The target is the polymerase beta nucleotidyltransferase domain-containing protein from a member of the Patescibacteria group, possibly one domain of a longer chain. The binder covers a mostly helical surface of it. At one end lies a greasy, partly aromatic patch built around M114, F118 and A122, with the polar residues Q121, Q125 and S126 alongside. At the other end the surface is crowded with charge: D103, K105, R106, R108, E110 and R112, with I104 as a greasy foothold among them. Y89 and K93 sit on a separate helix, and E46, D102 and G128 lie in loops.

Target sequence: MKKISKAKIKEIAEKYDINTVYLFGSQAIGDIHENSDYDFAAQFSENIKENKYFDLKLKIMSDIMRLVKSDKVDLVILNEQKSPLALKYRIIKDGKVLFVDDDIKRSRMETRIMSFYFDRQAHLQSLGLASV

The binder is a minibinder of 85 residues that meets this surface with its first and third helices. In helix 1, F10, A14 and M18 lie against the target's F118, while K28 and F29 reach the charged end. In helix 3, M66 lies over the target's F118 and A122, K70 pairs with D119, and L80, L83 and Q84 gather around I104.

Starting design: MSVAERAYRFGKSAYREMKEQVARIARKFGLEEALRPKDPKIRELEEEVEKALREGDLNRAAGLYMEAVKVLADALAEELEKLQQ

Modelled complex:
């Protein structure tokens, strides 16, 4: 497994106005084979409009693929409403922070994700649809 | 386990996790005193949970925990926004 350069992640984050970058999944929790997927998440700056997310995601993934020398890269955009809340919650709880610009903005988003996730899960529990 | 019991256990766990998150962030940014005015409301909700439990009303206890989660999350969000001005 290659170590991921935090300096290079910072360069990518600054290029695309990313506030926070996380590593999660097998690379973050140590369940690793040498060709395991690289699972990243990003919080964009609030200045970036949602209609830009798709194009930026593709460019960021391309830059990350060059950095890690693998095409097995996934990227989750935490700002996207359509991304699954359960996945976002796991990312903020278990993921490794590789870069953060404004930690207040990161803390606000993480708390908001927790609040939304808990509200959704409480609703599912009231309907008998959640496990555990 | 009944639906009500699962809802209660989830609400209790969610409340504990949100408290821990808010405390950690409050310590990091020096917001502990700024958040103190919410303590009476949180204590009130905790007392209402205890009352609901004595009455066997697990659904009400779960809802009260979720109300406490929202009070904490909203209070922290407000204080973080003041820091960003």
């Amino acid at each position: 497994m290659k170590k991921i350069s935090k300096a290079k992640i910072k360069e990518i984050a600054e290029k695309y106005d990313i506030n926070t970058v996380y590593l999660f999944g097998s690379q973050a929790i140590g369940d690793i084979h040498e060709n395991s997927d690289y699972d990243f998440a990003a919080q964009f700056s609030e200045n970036i409009k949602e209609n830009k997310y798709f194009d930026l995601k593709l460019k960021i993934m391309s830059d990350i693929m060059r950095l890690v020398k693998s095409d097995k890269v996934d990227l989750v955009i935490l700002n996207e409403q359509k991304s699954p809340l359960a996945l976002k919650y796991r990312i903020i709880k278990d993921g490794k922070v590789l870069f953060v610009d404004d930690d207040i903005k990161r803390s606000r988003m993480e708390t908001r994700i927790m609040s939304f996730y808990f509200d959704r899960q409480a609703h599912l529990q009231s309907l008998g649809l959640a496990s555990v | 386990m009944s639906v009500a019991e699962r809802a209660y256990r989830f609400g209790k766990s969610a409340y504990r996790e949100m408290k821990e998150q808010v405390a950690r962030i409050a310590r990091k940014f020096g917001l502990e005193e700024a958040l103190r005015p919410k303590d009476p409301k949180i204590r009130e909700l905790e007392e209402e949970v205890e009352k609901a439990l004595r009455e066997g009303d697990l659904n009400r206890a779960a809802g009260l925990y979720m109300e406490a989660v929202k009070v904490l999350a909203d209070a922290l969000a407000e204080e973080l926004e003041k820091l960003q001005q």

Every structure and every ranking here was computed by a model that scores interfaces; nothing was measured, and whether any of these designs binds is unknown. The starting design was the first working design, and a variant replaced it only by ranking higher.

The first variant carried one swap, R to T at position 6, near the start of helix 1. It ranked lower, so the working design stayed. R6 had only grazed the target's Q125 and A130, and T6 still grazed Q125. The swap removed a long, positively charged side chain, but such slight contacts do not explain the drop.

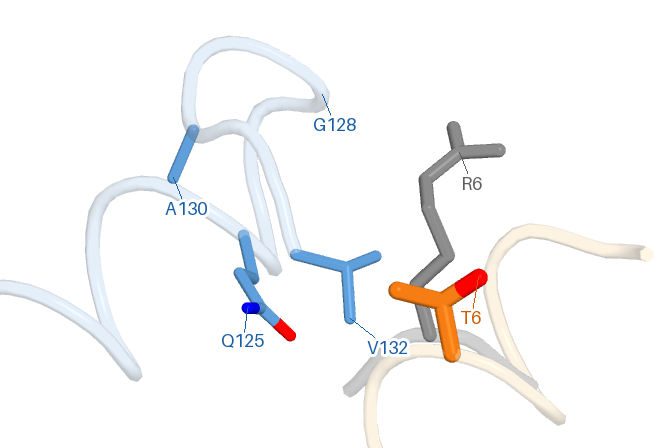
R6T, with the old side chain in gray, the new one in orange and the target's Q125, G128, A130 and V132 in blue. Throughout, dashed lines are the polar contacts of just the one model drawn; the text follows the consensus of the predictions, so the two can differ.

The second variant combined A to I at position 14, in the middle of helix 1, with L to M at position 80, in helix 3. It was predicted to be much weaker and was set aside. I14 still touched the target's F118, but M80 kept S107 and R108 while losing I104, and F10 lost F118 and A122. Perhaps the bulkier residue at 14 crowded its neighbors, though the pair cannot be separated.

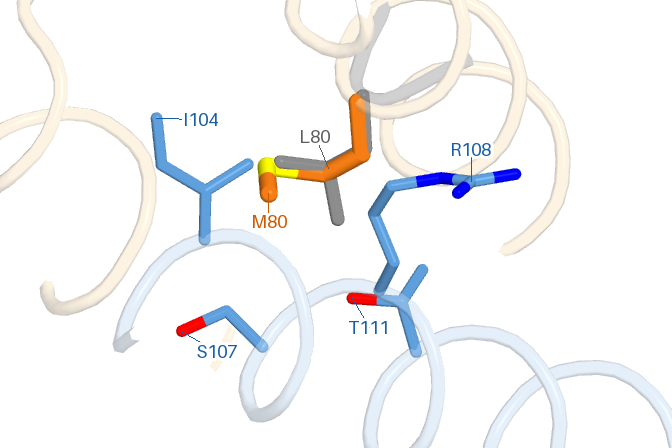
L80M, with the old binder laid onto the new pose, near the target's I104, S107, R108 and T111.

Next came A to V at position 14 together with L to K at position 83, near the end of helix 3. This pair was expected to be a weaker binder, and the working design was kept. V14 still met the target's F118, and K83 still lay against I104, but F10 again lost F118. A charged lysine is probably a poorer partner for greasy I104 than leucine was; how much each swap contributed is unresolved.

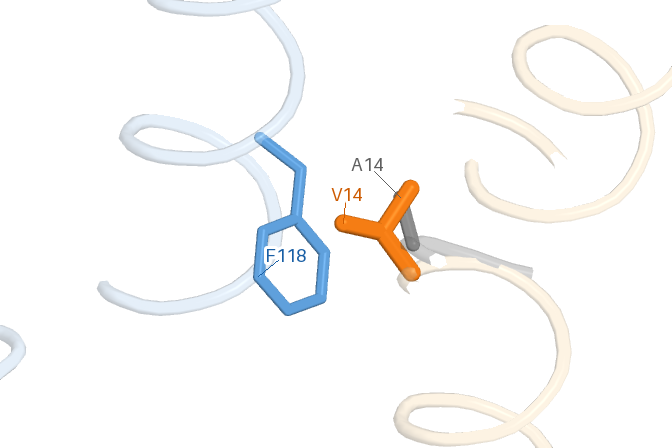
A14V beside the target's F118.

The fourth variant changed two greasy residues for others: F to L at position 29, at the far end of helix 1, and L to W at position 83. It ranked about level with the working design, which stayed in place. The model placed this binder differently, so that L29 met the target's A122 and Q125 and W83 met Q125, where the old residues had met D103 and I104. With the pose changed, the result says little about either side chain in its original setting.

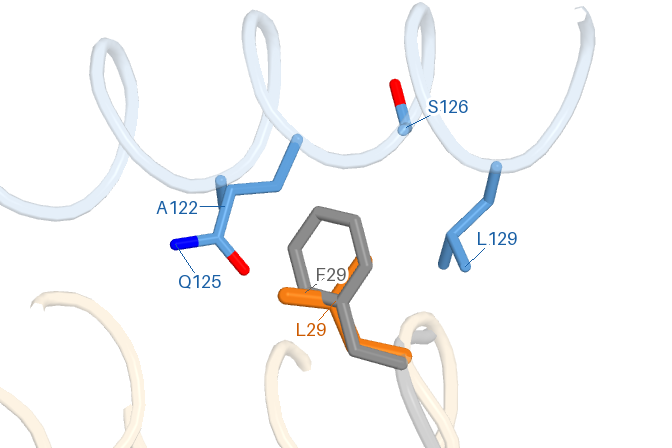
F29L, with the old binder laid onto the new pose, near the target's A122, Q125, S126 and L129.

A single swap followed, A to Q at position 7, one turn before F10 on helix 1. It was predicted to be harmless, with no real change in rank, and was not carried forward. A7 had only brushed the target's Q125; Q7 lay against both Q125 and S126. V3, however, lost its contact with G128, so the new polar contacts may simply have offset that loss.

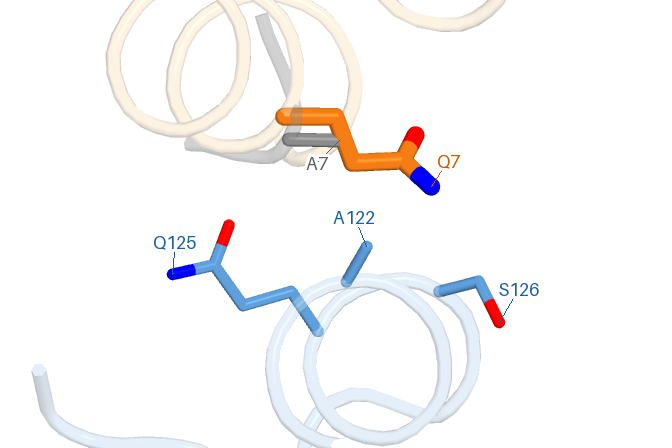
A7Q beside the target's A122, Q125 and S126.

The sixth variant paired A to Y at position 7 with K to R at position 28, near the charged end of the site. It ranked far lower, and the working design stood. Y7 gained contacts with the target's A122, Q125 and S126. R28 kept the salt bridge to D103, stayed close to the like-charged R106, and added a hydrogen bond to S107. On paper the contacts improved, so they do not account for the fall.

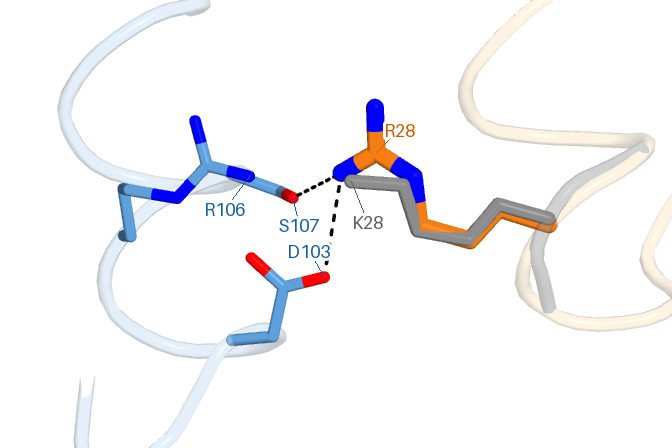
K28R near the target's D103, R106 and S107.

Position 7 was then tested alone with A to F. This variant was expected to be a weaker binder and was dropped. F7 ended up against D103 and I104, at the opposite end of the site from Q125, because the whole binder had been placed differently. A large greasy side chain here may favor another way of docking, though the model's choice of pose cannot show that for certain.

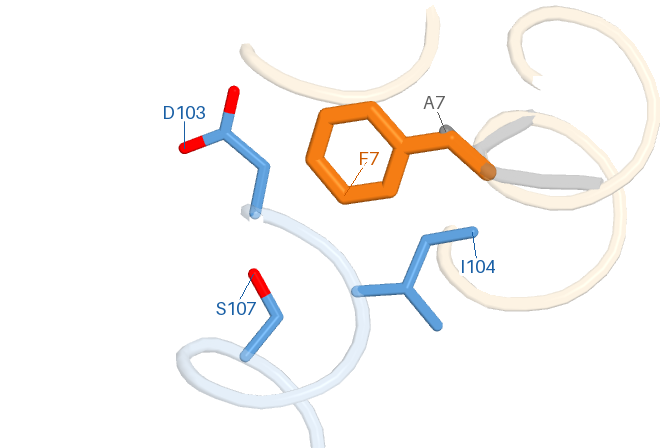
A7F, with the old binder laid onto the new pose, near the target's D103, I104 and S107.

The eighth variant joined I to M at position 25, late in helix 1, with Q to A at position 84, near the end of helix 3. The prediction was strongly harmful, and the working design was retained. M25 only grazed the target's S107, which I25 had packed against. A84 lost K105 and the hydrogen bond to R108, keeping a faint touch on I104. Q21 gained a hydrogen bond to T111, evidently not enough to compensate. Alanine is too short and nonpolar to replace glutamine's polar contacts, but the share owed to each swap is unknown.

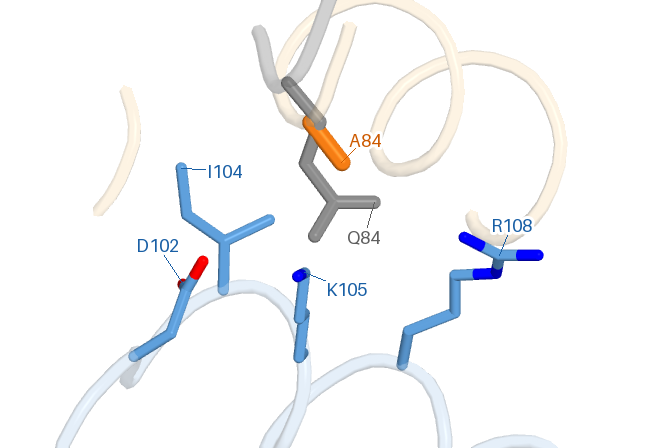
Q84A near the target's D102, I104, K105 and R108.

Two arginines came next: Q to R at position 21, in helix 1 facing the target's M114, and K to R at position 70, in helix 3. The variant ranked far lower and was not kept. Yet R21 held M114 and added a salt bridge with E110, while R70 preserved the salt bridge with D119. The listed contacts look at least as good as before, so the cause remains open.

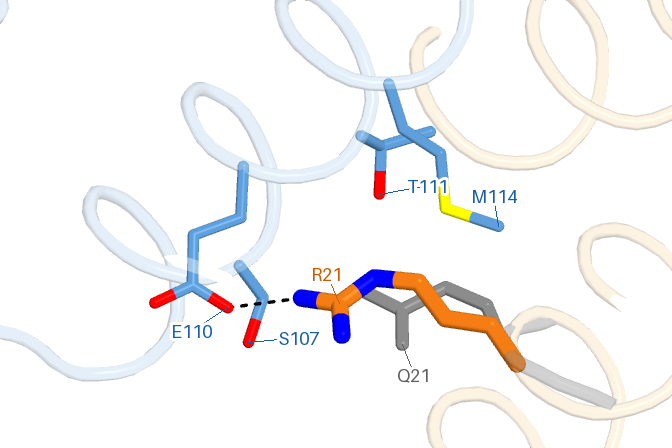
Q21R near the target's S107, E110, T111 and M114.

The tenth variant made two changes in helix 1, E to N at position 17 and K to D at position 28. It was predicted to be much weaker, leaving the working design unchanged. E17 had hydrogen-bonded to the target's Y89 and lain against F118; K28 had formed a salt bridge with D103. The model could not place this variant with confidence, so no new contacts can be read. One likely factor is that D28 would put a negative charge near the negative D103, in place of an attraction.

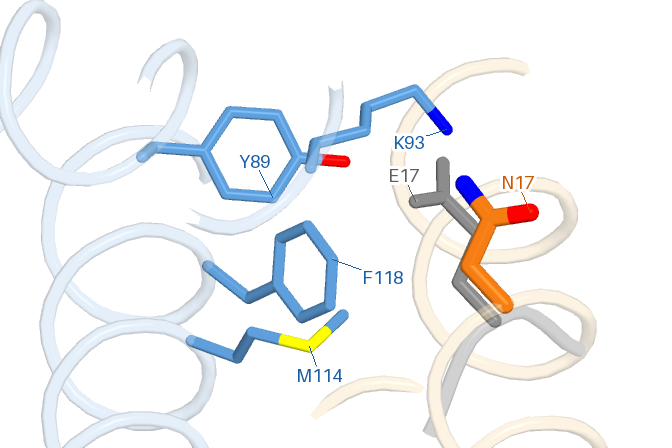
E17N near the target's Y89, K93, M114 and F118.

Attention returned to position 84 with Q to N, a swap that shortens the side chain but keeps its amide. This variant ranked lower, and the working design was carried on. N84 still touched K105 but lost both I104 and the hydrogen bond to R108. The shorter side chain probably reaches less of this surface. E81 picked up a salt bridge with R108, without rescuing the rank.

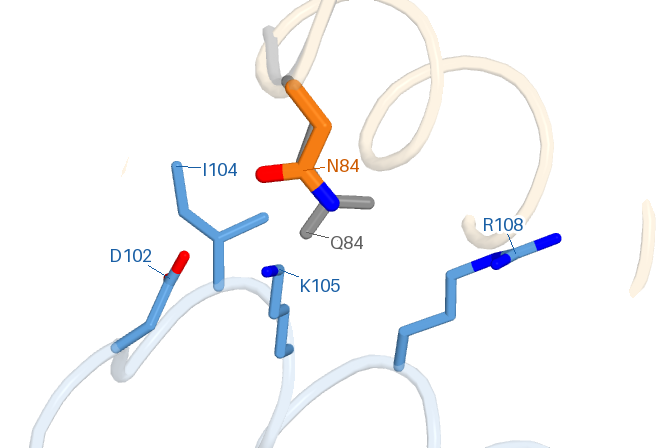
Q84N near the target's D102, I104, K105 and R108.

The twelfth variant put A to F at position 14, alone. It was expected to be a far weaker binder and went no further. A14 is a small residue lying against the target's F118, and with phenylalanine there the model found no placement it trusted. A ring so much larger than alanine's methyl group may not fit, although the uncertain pose leaves this an inference.

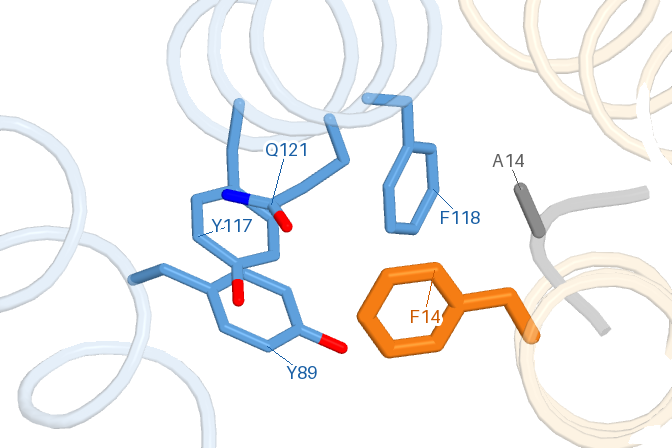
A14F near the target's Y89, Y117, F118 and Q121.

The next variant was Q to E at position 84, a swap that keeps the length and replaces a neutral amide with a negative charge. It ranked higher and became the new working design. E84 kept I104 and K105, and its hydrogen bond to R108 gave way to a salt bridge. It also came close to the like-charged E46. The attraction to basic R108 plausibly outweighed that repulsion.

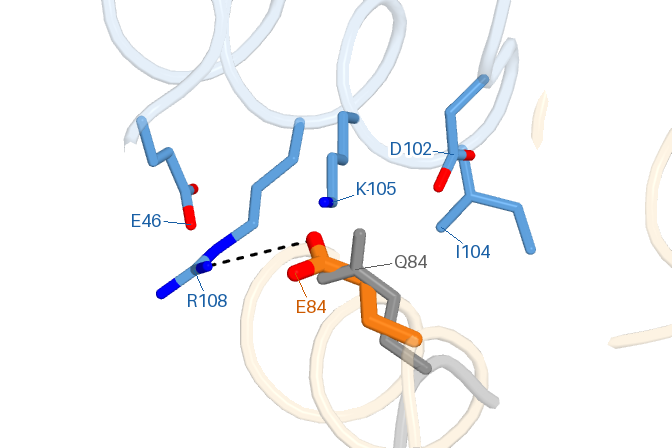
Q84E near the target's E46, D102, I104, K105 and R108.

On this new working design, F to Y was tried at position 29. The swap was predicted to be harmless, making no clear difference, and F29 was retained. Y29 kept I104 and exchanged its packing on D103 for a hydrogen bond to that residue. The added hydroxyl suits a polar neighbor, but the gain and the loss may have roughly cancelled.

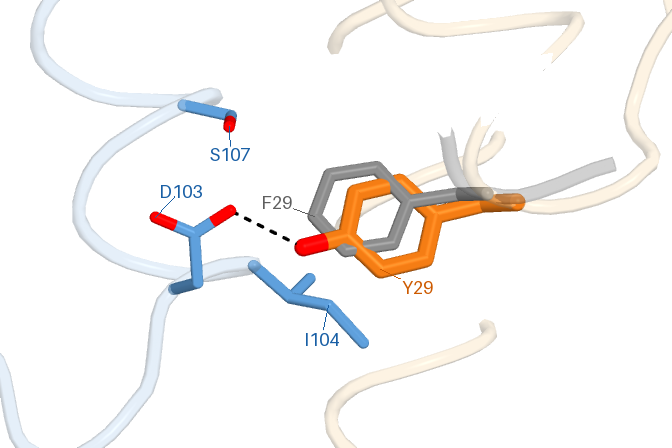
F29Y near the target's D103, I104 and S107.

Position 84 was then changed from E to G, removing the side chain. This variant ranked about the same as the working design, which kept E84. The salt bridge to R108 and the packing on K105 were gone, and only a faint touch on I104 remained. Losing the nearby E46 repulsion may have offset part of this. The result also means that the value of E84 should be held with some caution.

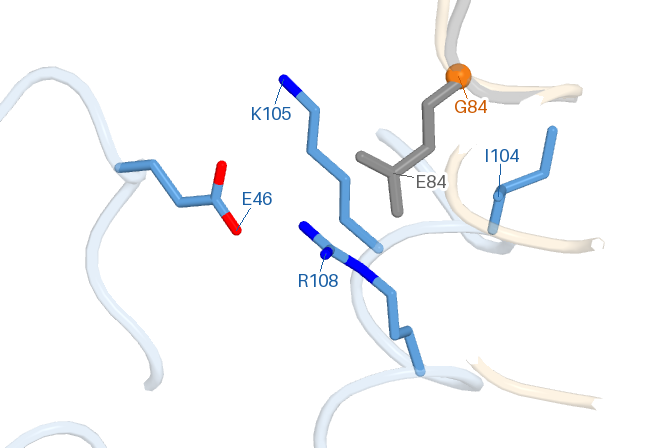
E84G near the target's E46, I104, K105 and R108.

The sixteenth variant combined F to A at position 29 with A to N at position 73, in the middle of helix 3. It ranked far lower and was discarded. A29 merely brushed I104, where F29 had packed against both D103 and I104. N73 gained contact with S115, but F10 and E17 both lost F118. Shedding a large aromatic side chain is a plausible cause, although the asparagine could also have contributed.

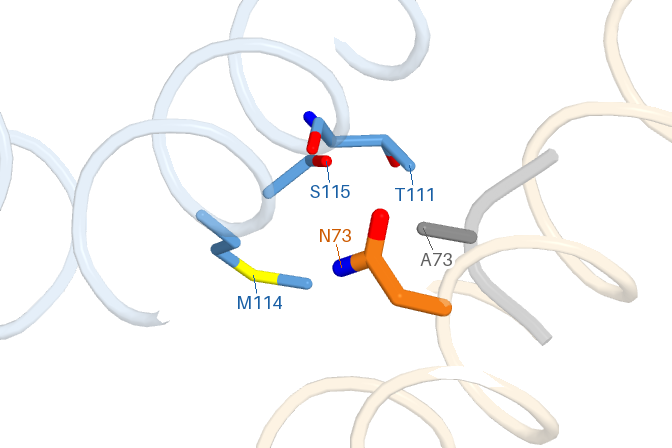
A73N near the target's T111, M114 and S115.

Another pair followed: Q to H at position 21 in helix 1, and A to D at position 77 in helix 3. The variant was predicted to be helpful, and it became the working design. H21 kept M114 and added packing and a hydrogen bond to T111. D77, where alanine had only grazed R108, formed salt bridges with R108 and R112. Nearby, E84 gained a salt bridge with K105 but also came close to the like-charged D102. A negative charge between two arginines is a reasonable explanation, but the swaps were never separated.

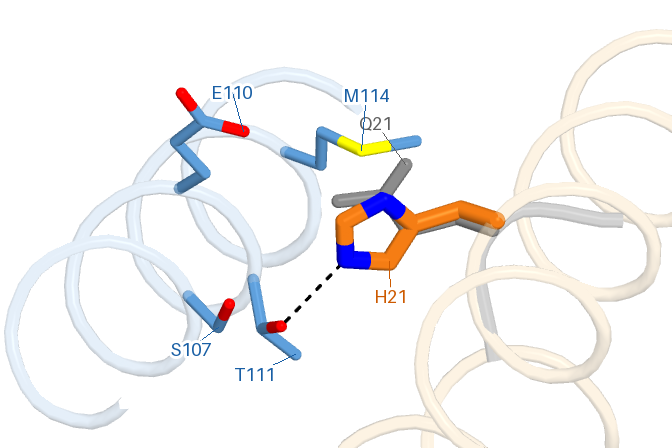
Q21H near the target's S107, E110, T111 and M114.

The following variant placed I to K at position 25, alone. It ranked about level, so the working design kept I25. K25 still packed against S107, added a hydrogen bond to it, and formed a salt bridge with E110. It also sat near the positive R106, and that repulsion may have balanced the new attractions.

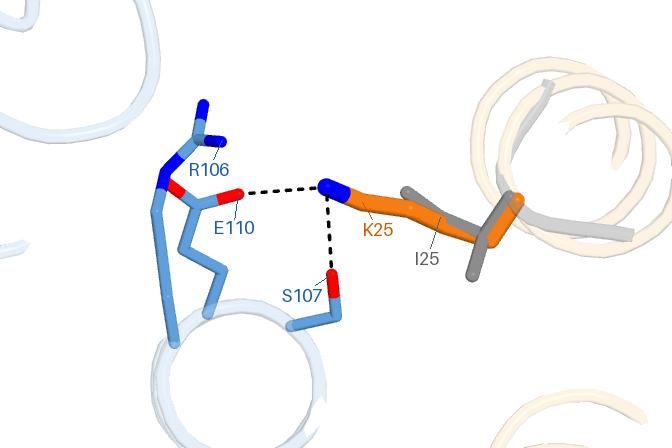
I25K near the target's R106, S107 and E110.

The last variant trimmed V to A at position 3, near the start of helix 1, and changed L to I at position 83. Its rank was essentially unchanged, and it was not adopted. A3 lost the contact with G128, while I83 held I104 as L83 had. One greasy branched residue for another is a mild change, and the contact at position 3 seems to count for little in this pairing.

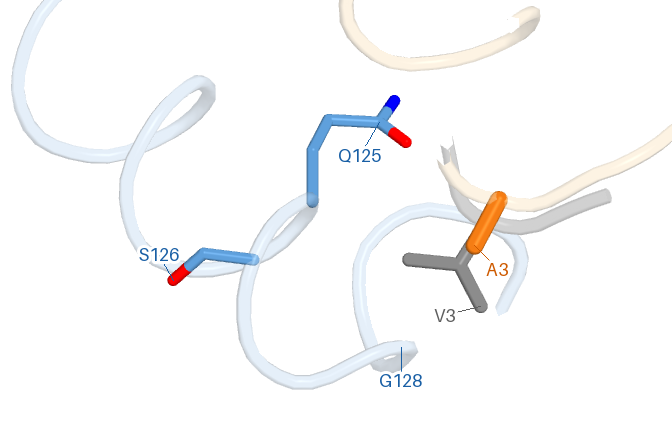
V3A near the target's Q125, S126 and G128.

The best design overall is therefore the one carrying Q84E, Q21H and A77D, and it ranked far higher than the starting design.

Final design: MSVAERAYRFGKSAYREMKEHVARIARKFGLEEALRPKDPKIRELEEEVEKALREGDLNRAAGLYMEAVKVLADALDEELEKLEQ

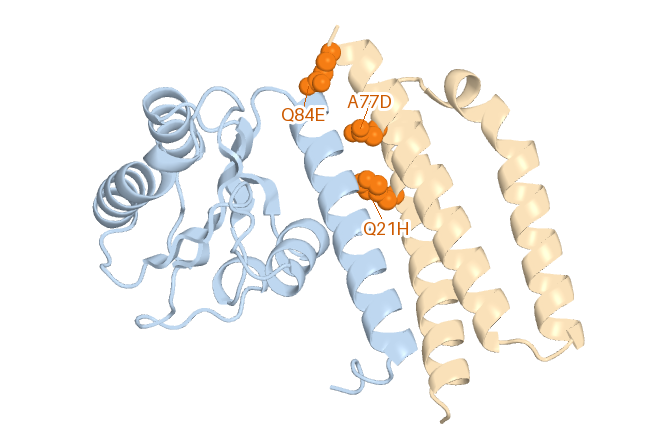
The whole final complex, with the target in pale blue, the binder in pale orange and the side chains that differ from the start as orange spheres.

What the predictions favor is a binder that matches both halves of this surface. Around the target's F118 and A122, the final design relies on greasy residues, F10, M18 and M66, with the small A14 among them. Position 14 should stay small: phenylalanine alone was strongly unfavorable, and isoleucine and valine each appeared in variants that ranked lower, though with a second swap. Position 7 tolerated glutamine, while phenylalanine ranked lower and tyrosine fell far in company with another change, so large aromatics are best avoided there.

At the charged end, the binder does well to offer negative side chains to the target's K105, R108 and R112. D77 and E84 do this in the final design. The support is moderate, since D77 arrived together with H21, and glycine at 84 ranked level with glutamate. Asparagine at 84 was poorer than glutamine, and alanine there came in a much poorer pair. K28 supplies the opposite charge for D103; aspartate there belonged to a variant that fell far, but so did arginine, so charge alone does not settle that position.

I104 calls for greasy contact from F29, L80 and L83. Tyrosine served about as well as phenylalanine at 29, and isoleucine at 83 appeared in a variant that held level. Alanine at 29 and lysine at 83 were both in variants that ranked lower, and are better avoided until tested alone. At position 21, histidine came with a gain and arginine with a large loss, each beside another swap, so histidine is the safer choice rather than a proven one. The broader lesson is that an added contact is no guarantee: several variants gained hydrogen bonds or salt bridges and still ranked no higher.